Designing a minibinder against a bacterial AP2/ERF domain-containing protein

A surface that mixes aromatic and aliphatic side chains with lysines and arginines poses a double problem: a binder has to cover the nonpolar groups while leaving the charges either solvated or paired. The site studied here, on a bacterial AP2/ERF domain-containing protein, presented such a mixture across helix, strand and loop.

The target sequence, possibly a single domain of the protein, was: MKKVSYKGHVIEPASHRLRSGGWAARATVIIHEKNSVKKIPIFGRRRASFDSRQKADAYALELARLWVEGRIWGANGCG

The starting design, a helical minibinder of 91 residues, was: GEEDIEYLERLLGYVERGIKRLEELADELEKKGKDIEELRDAIKYARQIYNAIKNAINNPEFFRKNAEKIIRLGEFLADQLGEDLFYYLYN

The predicted pose of the binder on its target:
Amino acid sequence: MKKVSYKGHVIEPASHRLRSGGWAARATVIIHEKNSVKKIPIFGRRRASFDSRQKADAYALELARLWVEGRIWGANGCG
Amino acid sequence: GEEDIEYLERLLGYVERGIKRLEELADELEKKGKDIEELRDAIKYARQIYNAIKNAINNPEFFRKNAEKIIRLGEFLADQLGEDLFYYLYN
Repeated sequence: MKKVSYKGHVIEPASHRLRSGGWAARATVIIHEKNSVKKIPIFGRRRASFDSRQKADAYALELARLWVEGRIWGANGCG
Repeated sequence: GEEDIEYLERLLGYVERGIKRLEELADELEKKGKDIEELRDAIKYARQIYNAIKNAINNPEFFRKNAEKIIRLGEFLADQLGEDLFYYLYN
């Protein structure tokens, strides 16, 4: 539920309850561009489930931070 | 080391095929009049990360310092571009 700022990006946890019980890890990376707002969904690994929303959110945030790092690095053409 | 690079190159091959499938899906949905902006954006960012990983493989010091993170990112990207993504986004 709590938004996180990371390297110029906003990450919103969005984990949800599975029908089988447990929680699926989800997050949304929000990117503010000149004339638009982009929302990139980040999903946990397939078939992974967590026994609490807090654990699912923590995992999703880790993935979102990795996504952000990769995006920044790709944009800079680091090589 | 070299085993990690070979593994990551295999993941990048899978990612590239996944990106091509998503582009084809986007073209099909666009012909049907669907709003595919989110899918196009996801593909754009996936390509940026794909290129970052390719560059990392060719930068030994950067790769050595960040190998675990780069491999996790490659695995994450390959998983996100699988067929399950199609079902989630558009079914």

Every structure and binding outcome described here was computed, and none was measured. The binder initially met the target through its second and third helices, and each trial applied a few edits to the current lead, the best design up to that point. Edited residues always belong to the binder, and target residues are identified as such.

1. The first trial put tyrosine in place of Phe62, which rested on target Trp73, and lysine in place of Leu89, which had no lasting contact, both in helix 3. The variant was predicted to bind far better and became the current lead. Tyr62 hydrogen-bonded to target Trp73 and packed against target Cys78, while Lys89 stayed unengaged. The new hydroxyl offered a plausible explanation, although the edits were not separated and the binder also shifted on the target.

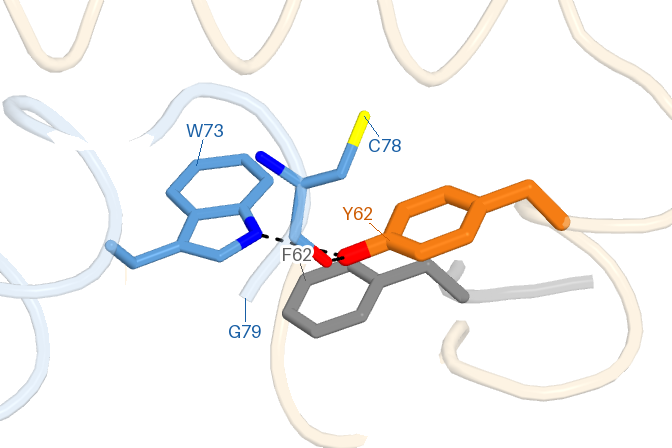
Tyrosine (orange) in place of Phe62 (gray), with target Trp73, Cys78 and Gly79 (blue). Dashes in these pictures mark polar contacts in a single prediction; the text follows the consensus of the predictions, so the two can differ.

2. Aspartate in place of Glu83 and arginine in place of Tyr87 altered helix 3, where the glutamate grazed target Arg46 and the tyrosine lay against it. This design underperformed in silico and was set aside. Neither new residue held a contact, perhaps because aspartate had too little reach and arginine was unwelcome beside another positive charge.

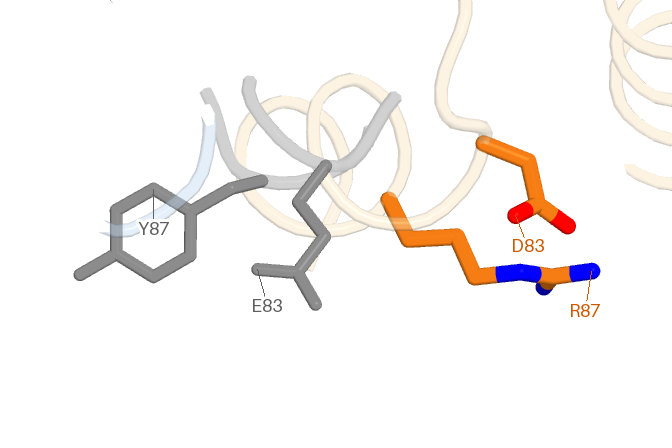
Aspartate in place of Glu83 and arginine in place of Tyr87, with the old binder overlaid on the new pose and no target residue near enough to draw.

3. Glutamate in place of Asn51, a helix 2 residue without a regular partner, was paired with threonine in place of Ile70, which touched target Trp73 from helix 3. Predicted binding was far worse. The binder could not be placed reliably, so no new contacts could be read; a poorer nonpolar covering for the tryptophan remained only a conjecture.

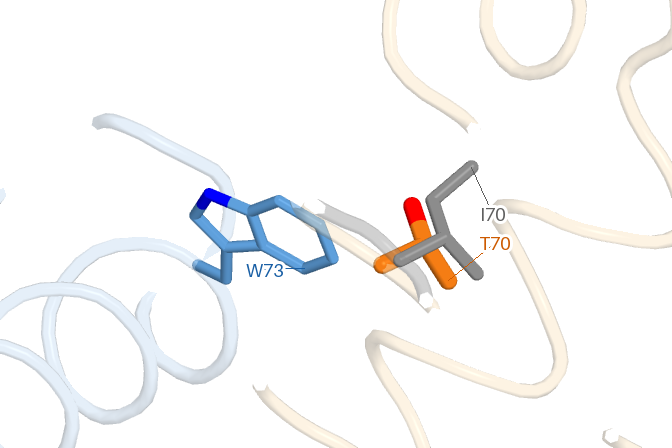
Threonine in place of Ile70, with target Trp73.

4. Phenylalanine went in place of Leu73, which lay against Leu66, Gly70 and Trp73 of the target helix, and aspartate in place of Glu38, which brushed target Lys39. The edits were predicted to destabilize the complex greatly. Phe73 kept the leucine's partners and added target Glu69, while Asp38 stayed marginal. However, binder Tyr45 lost its hydrogen bond to the target backbone, and binder Asp79 its salt bridge to target Arg45, suggesting that the larger ring had disturbed the fit.

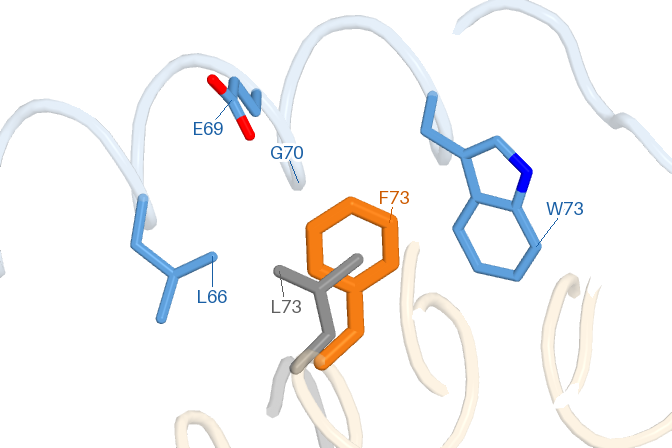
Phenylalanine in place of Leu73, with target Leu66, Glu69, Gly70 and Trp73.

5. Methionine in place of Ile49, which touched target Gly70 from helix 2, accompanied histidine in place of Asp84, then without a steady partner on helix 3. The result outperformed the current lead in silico and replaced it. Met49 spread across target Trp67, Gly70 and Arg71, while His84 packed against target Pro41 and Phe43 and hydrogen-bonded to the proline's backbone. Either the methionine's flexible reach or the histidine's hold on the strand could have been responsible.

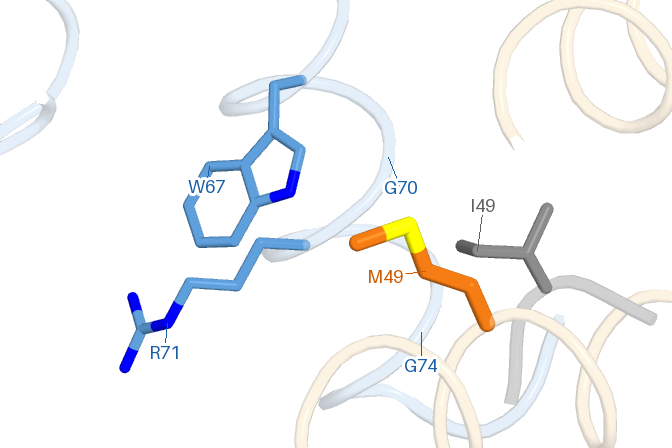
Methionine in place of Ile49, with target Trp67, Gly70, Arg71 and Gly74.

6. Glutamate was tried in place of Met49, which covered target Trp67, Gly70 and Arg71, with alanine in place of Glu83, which now touched target Phe43 and Arg45 and held target Arg46 by a salt bridge and a backbone hydrogen bond. The design was predicted to bind far worse. Glu49 retained only target Gly70, and Ala83 only target Phe43. A charge in a nonpolar patch and the loss of an ion pair were both likely costs.

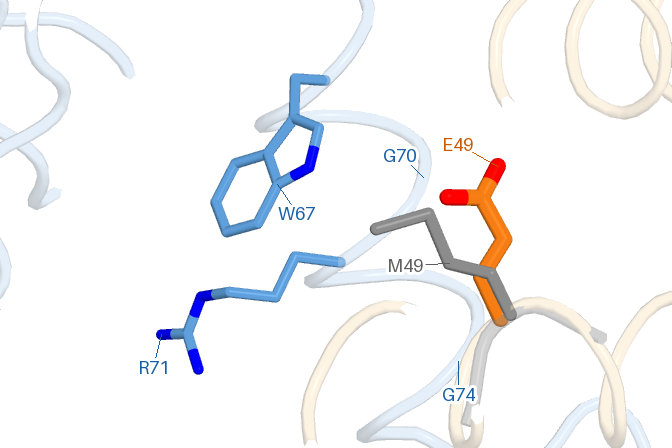
Glutamate in place of Met49, with target Trp67, Gly70, Arg71 and Gly74.

7. This trial put tryptophan in place of Tyr45, which sat among target Ile31, Ile40, Trp67 and Arg71, and arginine in place of Asp79, the salt-bridge partner of target Arg45. It underperformed in silico by a wide margin. Trp45 lost both isoleucines, and binder Met49 lost target Trp67 and Arg71, possibly through crowding by the indole. Arg79 lay close to target Arg45, presumably turning attraction into repulsion.

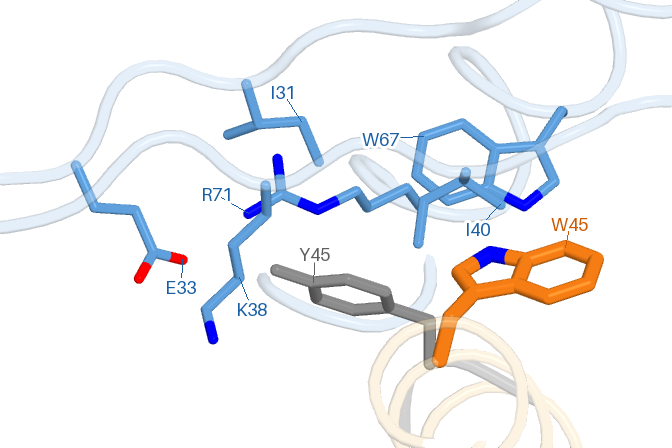
Tryptophan in place of Tyr45, with target Ile31, Glu33, Lys38, Ile40, Trp67 and Arg71.

8. Helix 2 received proline in place of Glu38, which leaned on target Lys39, and arginine in place of Asp41, which formed a salt bridge with target Lys38. A large destabilization of the complex was predicted. Pro38 scarcely reached the target, and Arg41 lay against target Lys38 and Ile40 without the ion pair. Proline, lacking an amide hydrogen, may also have weakened the helix.

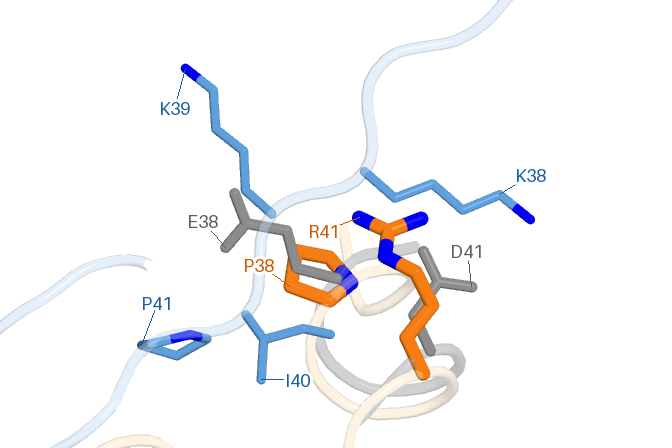
Arginine in place of Asp41 and proline in place of Glu38, with target Lys38, Lys39, Ile40 and Pro41.

9. Aspartate in place of Glu37, then paired with target Lys38, was combined with tyrosine in place of Phe76, which nestled against target Leu63, Leu66 and Trp67. The variant was predicted to bind worse. Asp37 lost the salt bridge, whereas Tyr76 kept its neighbours and hydrogen-bonded to the backbone of target Leu63. That bond may not have repaid the cost of stripping water from the hydroxyl, although the two edits could not be judged apart.

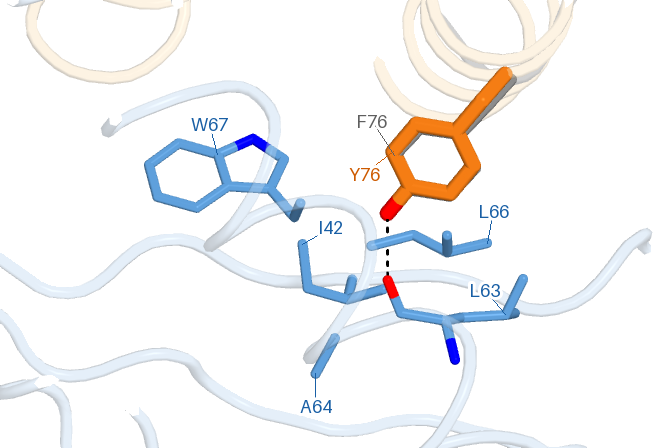
Tyrosine in place of Phe76, with target Ile42, Leu63, Ala64, Leu66 and Trp67.

10. Three edits came together: threonine in place of Ala42, which grazed target Ile40; glutamate in place of Tyr45, which contacted target Ile31, Ile40, Trp67 and Arg71; and glutamine in place of the unengaged terminal Asn91. They were predicted to stabilize the complex and were all carried forward. Thr42 packed against target Ile40, Glu45 formed salt bridges with target Lys38 and Arg71, and Gln91 remained free. Binder Leu77 and Gln80 also gained contact with target Trp67. Charge pairing and closer packing probably outweighed the loss of the ring and of binder Asp41's salt bridge.

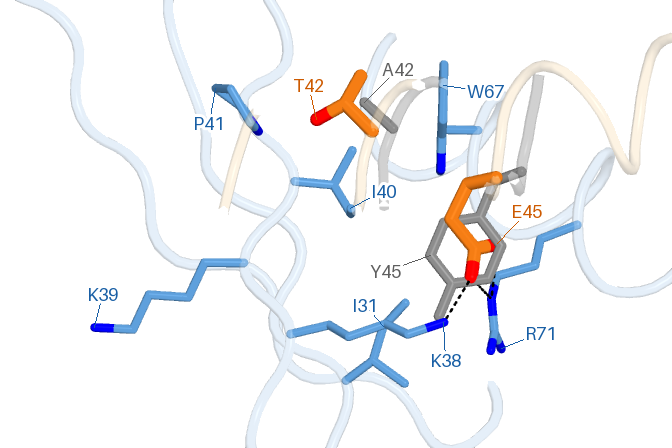
Glutamate in place of Tyr45 and threonine in place of Ala42, with target residues including Lys38, Ile40, Trp67 and Arg71.

11. Isoleucine in place of Val15, in helix 1, and methionine in place of Lys69, in helix 3, changed residues with no persistent target contact. Predicted binding was about the same, and the current lead was retained. Ile15 stayed out of the interface, and Met69 reached target Trp73, which was perhaps already adequately covered.

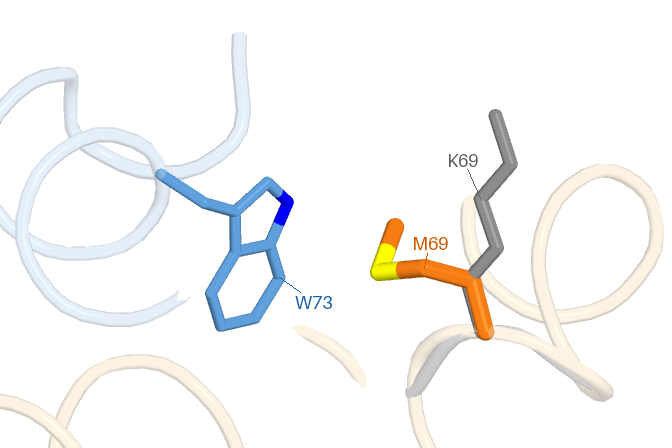
Methionine in place of Lys69, with target Trp73.

12. The next trial put arginine in place of Glu6, glutamate in place of Tyr14 and lysine in place of Glu37, none of which then engaged the target. It performed on a par with the current lead in silico and was not adopted. The helix 1 positions remained free, while Lys37 hydrogen-bonded to the backbone of target Val37, an interaction probably too peripheral to matter.

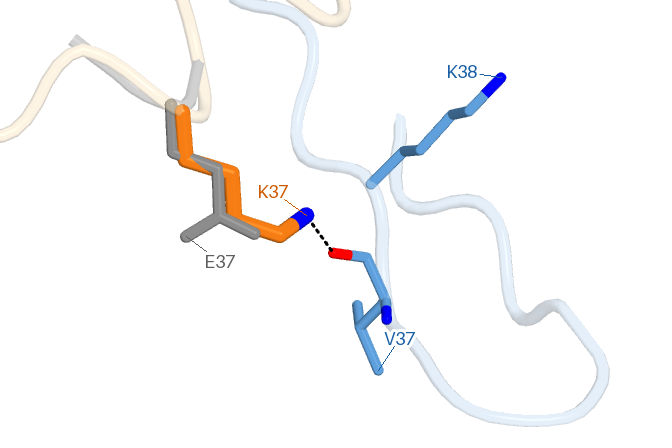
Lysine in place of Glu37, with target Val37 and Lys38.

13. Methionine went in place of Thr42, which touched target Ile40, and tyrosine in place of Met49, which spanned target Trp67, Gly70 and Arg71. The pair underperformed in silico. Met42 exchanged target Ile40 for Trp67, and Tyr49 gained a hydrogen bond to that tryptophan's backbone but lost target Arg71. Two enlarged side chains converging on one residue may have fitted less comfortably.

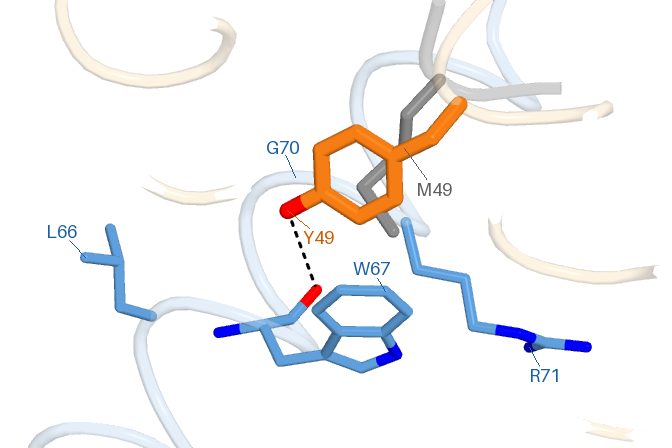
Tyrosine in place of Met49, with target Leu66, Trp67, Gly70 and Arg71.

14. Valine in place of Ala52, which sat against target Trp73 and Gly74, was tested with glutamate in place of Asp79, the partner of target Arg45. These edits were predicted to destabilize the complex. Glu79 preserved the salt bridge and Val52 added target Cys78, but binder Ile53 and Ala56 lost target Trp73, and binder Met49 lost target Arg71. The branched valine plausibly propped helix 2 away from the surface.

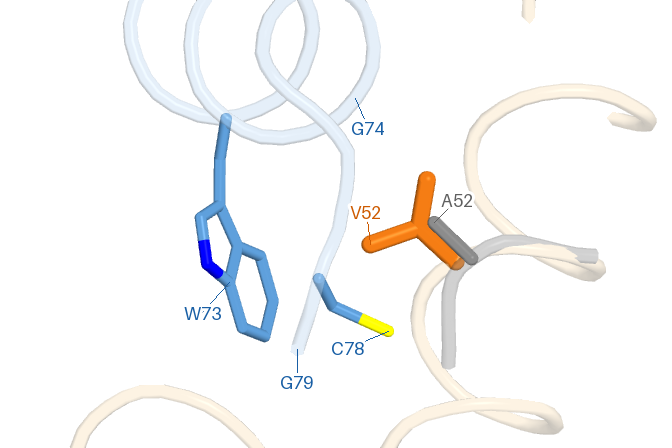
Valine in place of Ala52, with target Trp73, Gly74, Cys78 and Gly79.

15. Isoleucine in place of Leu11, lysine in place of Glu37 and lysine in place of Arg72 altered one unengaged residue in each helix. The design was predicted to bind about as well as the current lead, which was kept. Only Lys37 reached the target, again at the backbone of Val37, supporting the inference that this hydrogen bond added little.

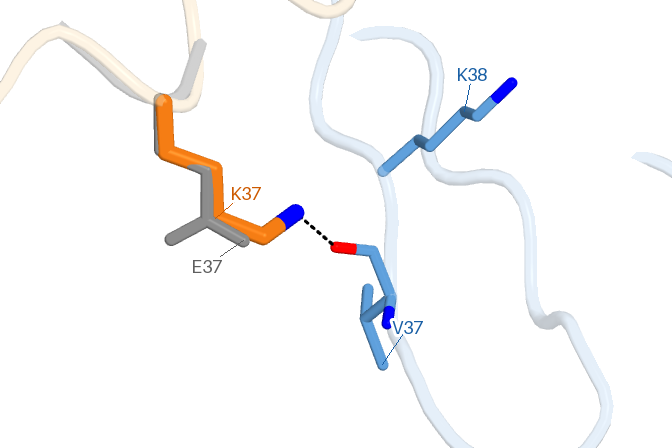
Lysine in place of Glu37, beside target Val37 and Lys38.

16. Helix 3 took phenylalanine in place of Gln80 and leucine in place of Tyr87. The glutamine had touched target Ile42 and Trp67 and hydrogen-bonded to the backbone of target Phe43, while the tyrosine had rested on target Arg26 and Phe43. The variant underperformed heavily in silico. Phe80 added target Ile40 but forfeited the hydrogen bond, and Leu87 lost target Arg26. The exposed strand backbone may have needed a polar partner more than extra nonpolar surface.

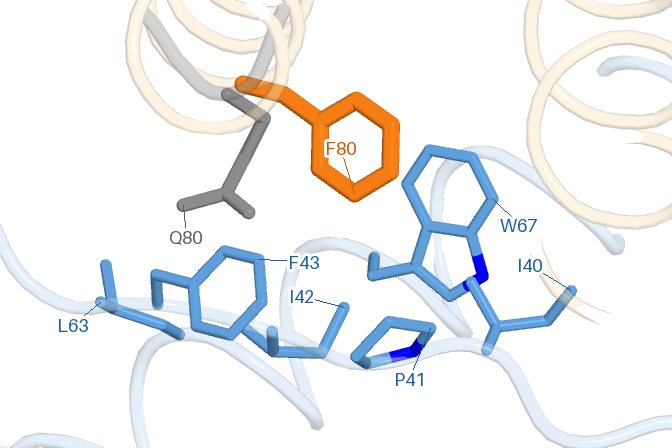
Phenylalanine in place of Gln80, with target Ile40, Pro41, Ile42, Phe43, Leu63 and Trp67.

17. Glutamate in place of Arg21, in helix 1, and lysine in place of Gln48, in helix 2, concerned residues lacking regular target partners. The predicted stability of the complex was essentially unchanged, and neither edit was kept. Glu21 stayed free, and Lys48 approached the like charge of target Lys38, a repulsion that water may have screened.

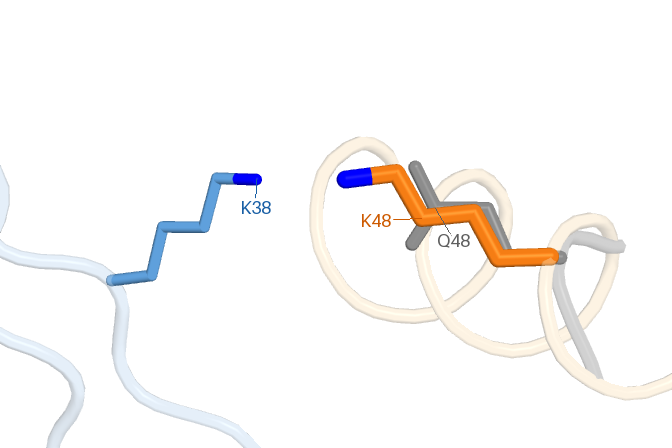
Lysine in place of Gln48, with target Lys38.

18. Glutamate went in place of Lys44, which skimmed target Lys38, and isoleucine in place of Leu73, which lay on target Gly70 and Trp73. The design roughly matched the current lead in silico and did not displace it. Ile73 kept the same partners, suggesting that an aliphatic residue of equal size was tolerated. Glu44 formed a salt bridge with target Lys38, and the contacts did not explain why this brought no gain.

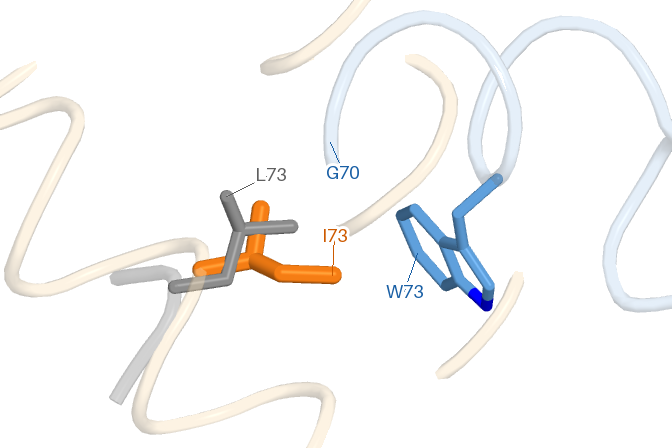
Isoleucine in place of Leu73, with target Gly70 and Trp73.

The best design overall came from trial 10 and was predicted to bind far better than the starting design. It carried Tyr62 and Lys89 from trial 1, Met49 and His84 from trial 5, and Thr42, Glu45 and Gln91 from trial 10.

Its sequence was: GEEDIEYLERLLGYVERGIKRLEELADELEKKGKDIEELRDTIKEARQMYNAIKNAINNPEYFRKNAEKIIRLGEFLADQLGEHLFYYKYQ

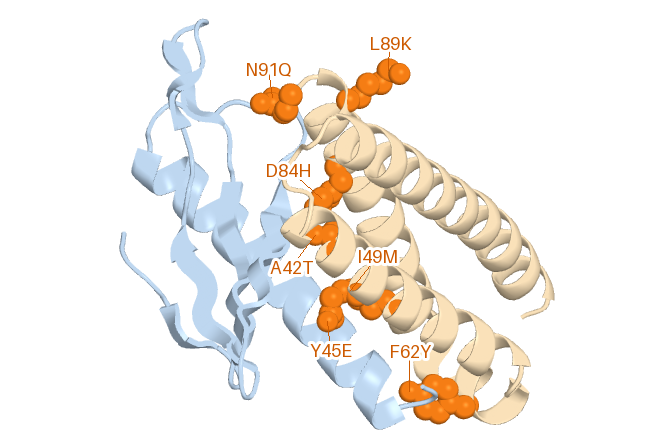
The whole final complex, with the target in pale blue, the binder in pale orange and the side chains that differ from the start as orange spheres.

Because edits always came in groups, the preferences of individual positions remained inferences. Against the target helix, the predictions favored nonpolar side chains of closely matched size: flexible methionine at binder position 49, small alanine at 52, leucine or isoleucine at 73 and phenylalanine at 76. Around target Trp73, they favored isoleucine at binder position 70 and a hydrogen-bonding tyrosine at 62. Along the target strands, the preferred binder residues were Thr42 and Tyr87 for packing, and Gln80 and His84 for hydrogen bonds to the backbone. Acidic residues at binder positions 45, 79 and 83 completed the interface, the first pairing with target Lys38 and Arg71, and the others with target Arg45 and Arg46, respectively.

Edits to helix 1 appeared to matter little. The predictions disfavored designs with extra bulk at binder positions 45, 52 or 73, methionine at 42, glutamate or tyrosine at 49, arginine at 41 or 79, a shortened side chain at 83, a nonpolar ring at 80, or proline within helix 2. What they favored was a snug nonpolar centre, polar partners for the exposed strand backbone, and carboxylates within reach of the target's positive charges.